# A minibinder against Staphylococcus aureus UPF0435 protein SAOUHSC_02093

The starting design is a helical, 94-residue minibinder that rests mainly through its fourth and fifth helices on the UPF0435 protein SAOUHSC_02093 of Staphylococcus aureus. All structures and binding effects described here are computed, not measured.

Target sequence: MAMTNEEKVLAIREKLNIVNQGLLDPEKYKNANEEELTDIYDFVQSRERLSPSEVTAIADALGQLRHE

Starting design: MSYEEFLEDLEEVLGGSSNELRRDFVEAVKNAKTPEDFVSASKRFLKEQAKKEGRYELLSYIEEFEREALEAVKNGNYEQLLYYTVNIVVFLWL

Structure prediction before any mutation:
């Protein structure tokens, strides 16, 4: 029932329609803060369409969350 | 939207960023006279940056971007070009 971090990143990646899916690797977020990642996921999923500015903000949030 | 409006929007999204790479990208491409020159300058900047950082795995992603960008140019779809350009610039160095 509950989505894993990796499943949330996969959904974000699909919604973002990234030119190359390899640029956003779900495995890199396996151990990321679950609450913070869920906030990003909820925002992305709440939008029917994302603007270029929103994509930039999402990328910034994902970059800060990444712990490798 | 027109190509000139596209360049203005691109600078608005990326040109004021605190991220130096995004600002440098805009400077490298803002004077491109045609959409085709824009794609060429974008590809050159991104590949040069990837090679400088030793990130050769990124080169195939940049080639894929070029193909998608040229398709958008062919279709006159500058909204799509803007989205793809912003996407590659912000995610390539995530």
């Amino acid at each position: 029932m509950a989505m894993t971090n990796e499943e949330k990143v996969l959904a974000i990646r699909e919604k973002l329609n990234i030119v190359n899916q390899g640029l956003l690797d779900p495995e890199k977020y396996k151990n990321a803060n679950e609450e913070e990642l869920t906030d990003i996921y909820d925002f992305v999923q709440s939008r029917e369409r994302l603007s270029p500015s929103e994509v930039t903000a999402i990328a910034d949030a994902l970059g800060q969350l990444r712990h490798e | 939207m027109s190509y000139e409006e596209f360049l203005e929007d691109l600078e608005e999204v990326l040109g004021g960023s605190s991220n130096e790479l995004r600002r440098d990208f805009v400077e490298a491409v803002k004077n491109a006279k045609t959409p085709e020159d824009f794609v060429s300058a974008s590809k050159r900047f991104l590949k040069e940056q990837a090679k400088k950082e030793g990130r050769y795995e990124l080169l195939s992603y940049i080639e894929e971007f070029e193909r998608e960008a040229l398709e958008a140019v062919k279709n006159g779809n500058y909204e799509q070009l803007l989205y793809y350009t912003v996407n590659i610039v912000v995610f390539l160095w995530l």

On binder helix 5, Tyr83, Val90 and Phe91 cover a largely hydrophobic target surface that includes Leu16, Ile18 and Ala59. From helix 4, Tyr61 and Glu64 meet target Asn20. Binder Val13, Leu82 and Val86 surround target Pro52, while binder Arg22 forms a salt bridge with target Asp60. Below, residues belong to the binder unless assigned to the target, and each mutant is built on the incumbent, the best design so far.

## Alanine in place of Leu92

When alanine replaces Leu92, binding should strengthen slightly. This helix 5 position now only grazes target Leu23, while neighbouring Phe91 gains target Val55, suggesting that the leucine's bulk is dispensable. The mutant becomes the incumbent.

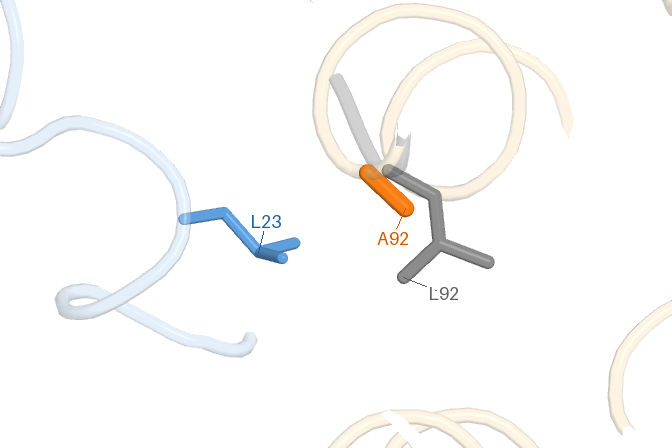
Alanine (new, orange) in place of Leu92 (old, gray), beside Leu23 of the target (blue). Here and below, any dashes link polar atoms that lie close in one sampled model; the description keeps to bonds found in a majority of the models.

## Glutamine in place of Leu94

The Gln94 mutant is predicted to outperform the incumbent. Leucine at the binder's C-terminus lies against target Ala59, Gly63 and Arg66, with a backbone hydrogen bond to the last. Glutamine stays against target Gly63 and Arg66 and hydrogen-bonds to both Arg66 and the Ala59 backbone, which may explain the gain. It is carried forward.

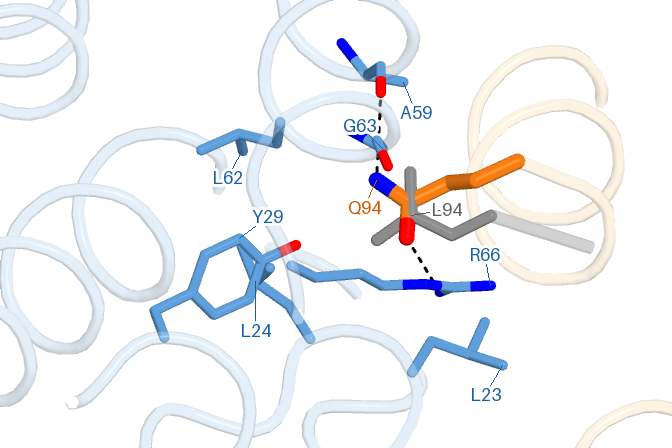
Glutamine in place of Leu94, with target Ala59, Gly63 and Arg66.

## Asparagine in place of Tyr61, tyrosine in place of Phe65, leucine in place of Gln94

Modelling these mutations suggests poorer binding. Asn61 lacks the tyrosine's contact with target Gly22, and Leu94 gives up the hydrogen bond to target Ala59. Either ring at position 65 merely brushes target Asn20. The effects cannot be separated, and the incumbent stays.

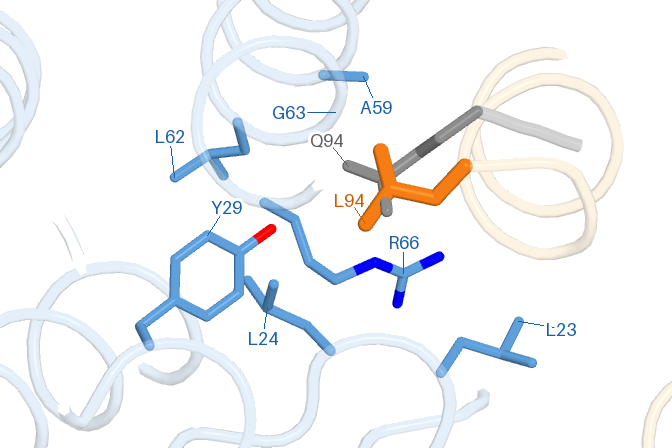
Leucine in place of Gln94, near target Ala59, Gly63 and Arg66.

## Aspartate in place of Glu53 and Tyr61, leucine in place of Gln94

With these mutations applied, binding should weaken. Position 53, on helix 3, makes no lasting contact in either form. Asp61 holds target Asn20 but leaves Gly22 and Leu23, and Leu94 again forfeits the bond to target Ala59. None is retained.

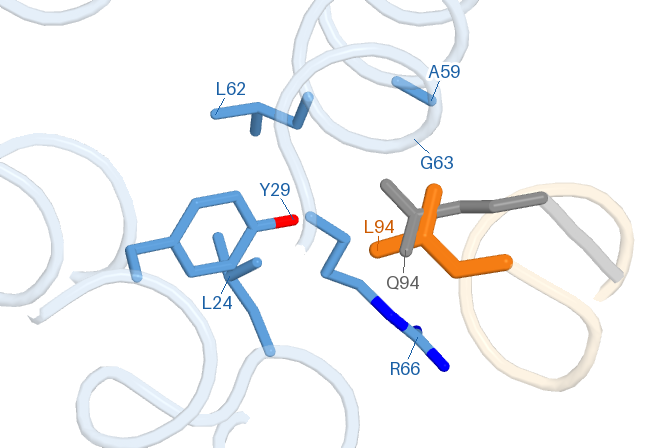
Leucine in place of Gln94, with target Ala59, Leu62 and Arg66.

## Asparagine in place of Tyr61

Asn61 alone is predicted to fall far short of the incumbent. Tyrosine spans target Asn20, Gly22 and Leu23, whereas asparagine reaches only Asn20, and the hydrogen bond from binder Glu64 also disappears. A short amide probably cannot replace the broad face of a ring, and tyrosine stays.

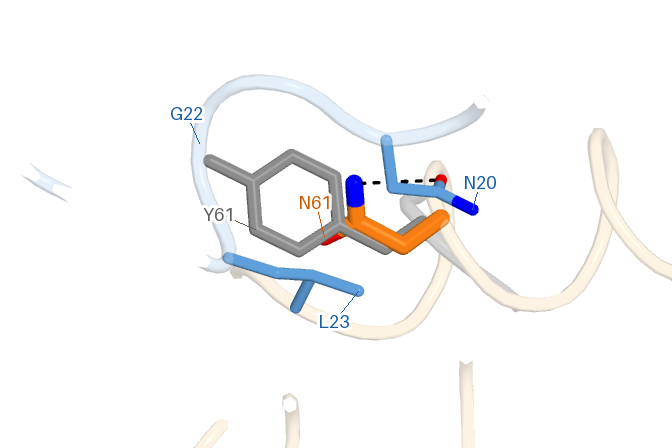
Asparagine in place of Tyr61, with target Asn20, Gly22 and Leu23.

## Leucine in place of Val13, tryptophan in place of Asn87

Calculations on this pair point to poorer binding. Leu13 adds target Ser53 to its Pro52 contact, and Trp87 reaches target Leu16, Ile18, Leu24 and Ala59, where asparagine hardly touched the surface. However, Tyr83 loses its hydrogen bond to target Leu16, Phe91 leaves that same residue, and Val86 leaves target Pro52. The added bulk may displace its neighbours, and the pair is dropped.

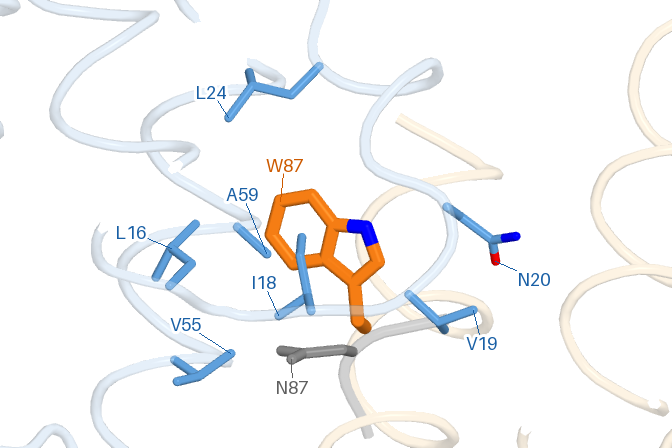
Tryptophan in place of Asn87, among target Leu16, Ile18, Leu24 and Ala59.

## Aspartate in place of Tyr61, leucine in place of Gln94

When both mutations are made, binding should weaken. Asp61 touches target Asn20 and Leu23 but misses Gly22, while Leu94 gains target Leu62 and loses the glutamine's hydrogen bonds. Either loss could contribute, and the incumbent stands.

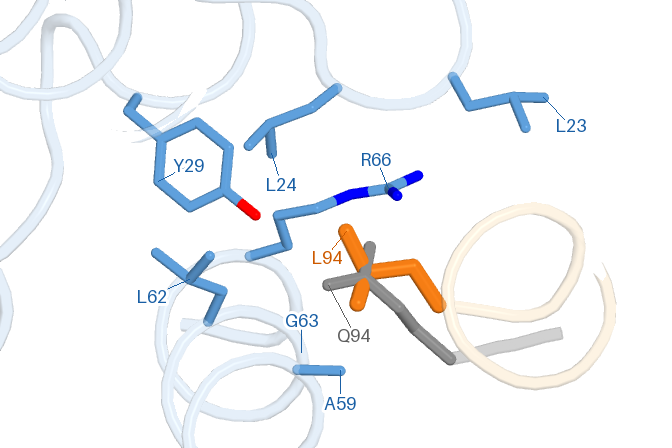
Leucine in place of Gln94, beside target Ala59, Leu62, Gly63 and Arg66.

## Histidine in place of Tyr61, leucine in place of Glu64

This double mutant is predicted to roughly match the incumbent, which is kept. Both positions lose their hydrogen bonds to target Asn20, but His61 still covers target Gly22 and Leu23, and Leu64 meets target Val19. Keeping a ring and adding nonpolar contact may offset the lost bonds.

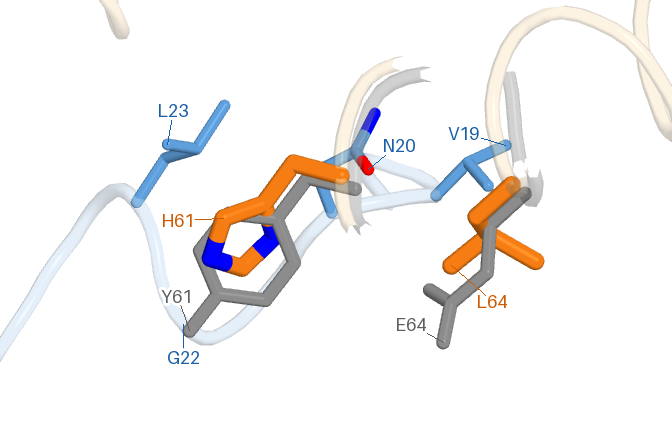
Histidine in place of Tyr61 and leucine in place of Glu64, with target Val19, Asn20, Gly22 and Leu23.

## Tryptophan in place of Val90

Modelling Trp90 suggests far poorer binding. Valine fits against Thr56 and Ala59 on a target helix, where an indole may have no room. The tryptophan cannot be placed reliably, so this explanation is tentative. Valine is retained.

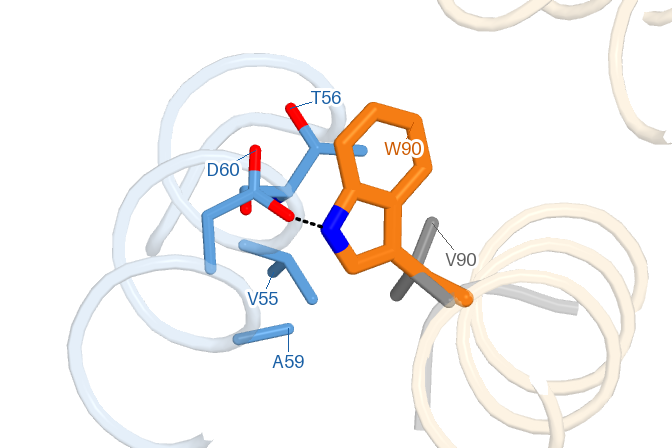
Tryptophan in place of Val90, near target Thr56 and Ala59.

## Methionine in place of Glu68

When methionine replaces Glu68, binding should remain about the same. Both side chains rest on target Val19 from helix 4, implying that the charge matters little. The mutation is not adopted.

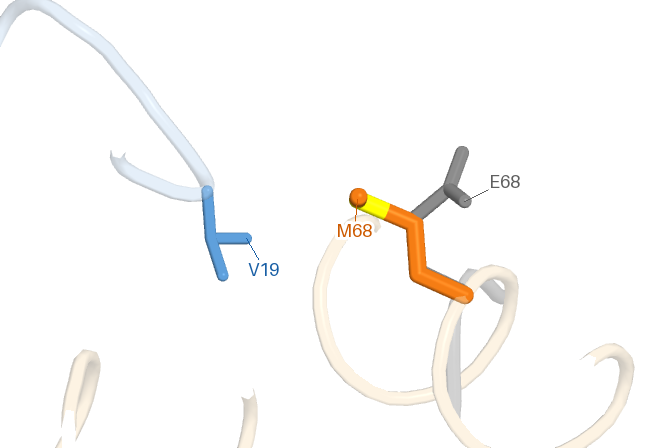
Methionine in place of Glu68, beside target Val19.

## Asparagine in place of Glu64, alanine in place of Glu68, leucine in place of Gln94

This combination is predicted to outperform the incumbent, and replaces it. Asn64 preserves the hydrogen bond to target Asn20, Ala68 still touches target Val19, and Leu94 packs without the glutamine's hydrogen bonds. These contacts do not explain the gain. Since glutamine was favoured when position 94 changed alone, the benefit plausibly comes from trimming the glutamates, though neither mutation is isolated.

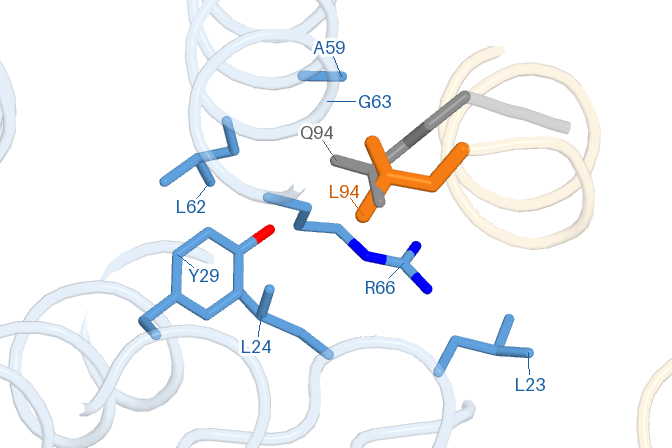
Leucine in place of Gln94, alongside target Ala59, Gly63 and Arg66.

## Asparagine in place of Tyr61, alongside Asn64

Modelling Asn61 in this background suggests far poorer binding. A new hydrogen bond to the backbone of target Gln21 apparently cannot compensate for leaving target Gly22. Asn64 also loses its bond to target Asn20, and Ala68 its contact with target Val19, hinting that the ring helps seat helix 4. Tyrosine stays.

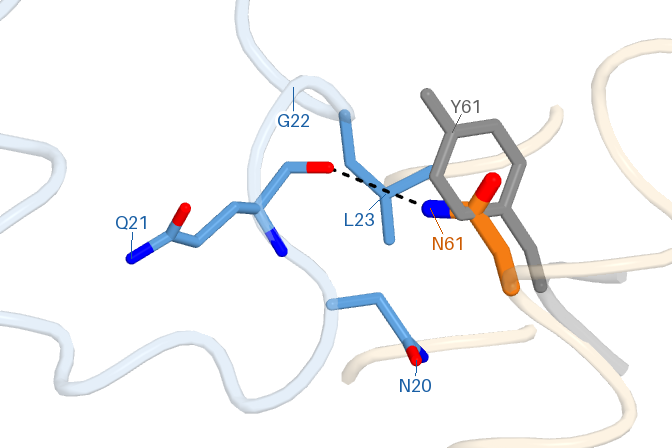
Asparagine in place of Tyr61, with target Asn20, Gln21, Gly22 and Leu23.

## Leucine in place of Val13, valine in place of Leu82, methionine in place of Phe91

With these mutations applied, binding should weaken greatly. Leu13 and Val82 still meet target Pro52, although Val86 no longer does. Met91 gains target Leu24 but loses the phenyl ring's contacts with target Leu16, Ile18 and Val55. Thinner hydrophobic packing is a plausible cause, but no single mutation can be blamed. All are discarded.

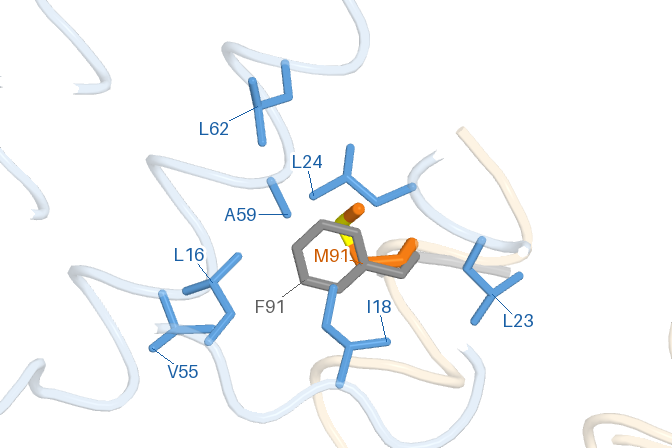
Methionine in place of Phe91, among target Leu16, Ile18, Leu23 and Ala59.

## Methionine in place of Phe6, arginine in place of Glu20

This pair is predicted to surpass the incumbent and is carried forward. Neither position, on helices 1 and 2, steadily touches the target before or after. Val90 regains target Thr56, but the contacts offer no direct explanation; altered internal packing or overall charge might contribute.

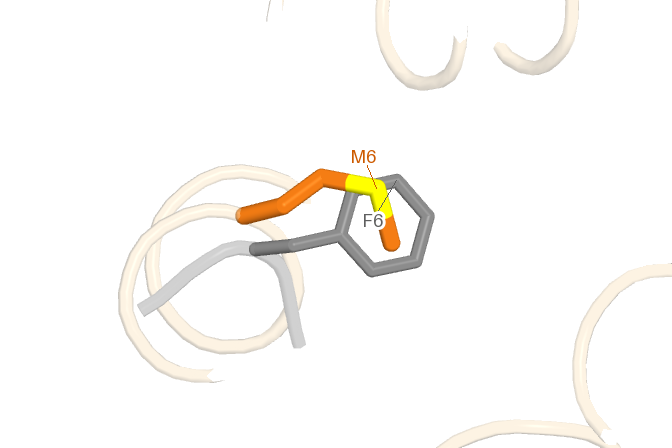
Methionine in place of Phe6, with no target residue close enough to draw.

## Isoleucine in place of Arg22, asparagine in place of Tyr61, serine in place of Leu82

Calculations on this set suggest far poorer binding. Ile22 abandons the salt bridge to target Asp60, Asn61 loses target Gly22, and the small, polar Ser82 scarcely reaches target Pro52. These losses arrive together, so their shares are unknown. The incumbent is unchanged.

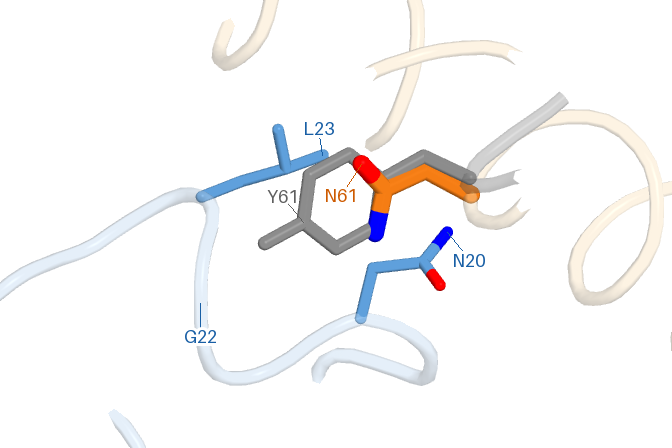
Asparagine in place of Tyr61, near target Asn20, Gly22 and Leu23.

## The final design and what the target favours

The best design carries Met6, Arg20, Asn64, Ala68 and Ala92, with position 94 back to leucine, and is predicted to bind far better than the start.

Final design: MSYEEMLEDLEEVLGGSSNRLRRDFVEAVKNAKTPEDFVSASKRFLKEQAKKEGRYELLSYIENFERAALEAVKNGNYEQLLYYTVNIVVFAWL

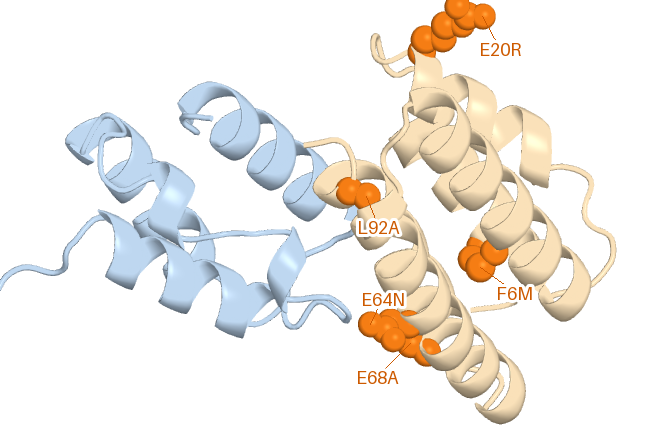
The final complex, with the target pale blue, the binder pale orange and side chains that differ from the start as orange spheres.

The predictions favour a hydrophobic face on helix 5, with aromatic Tyr83 and Phe91 over target Leu16 and Val55, and compact Val90 against target Thr56 and Ala59. On helix 4 they favour a ring at position 61, covering target Gly22 and Leu23. The best design also keeps aliphatic Val13, Leu82 and Val86 around target Pro52 and Arg22 opposite target Asp60, although none is tested alone.

Smaller, neutral residues suffice at positions 64, 68 and 92, and position 94 accepts leucine or glutamine, the latter being preferred in isolation. The predictions argue against asparagine at position 61 and tryptophan at 90 and, less certainly because other mutations accompany them, against aspartate at 61, tryptophan at 87 and methionine at 91.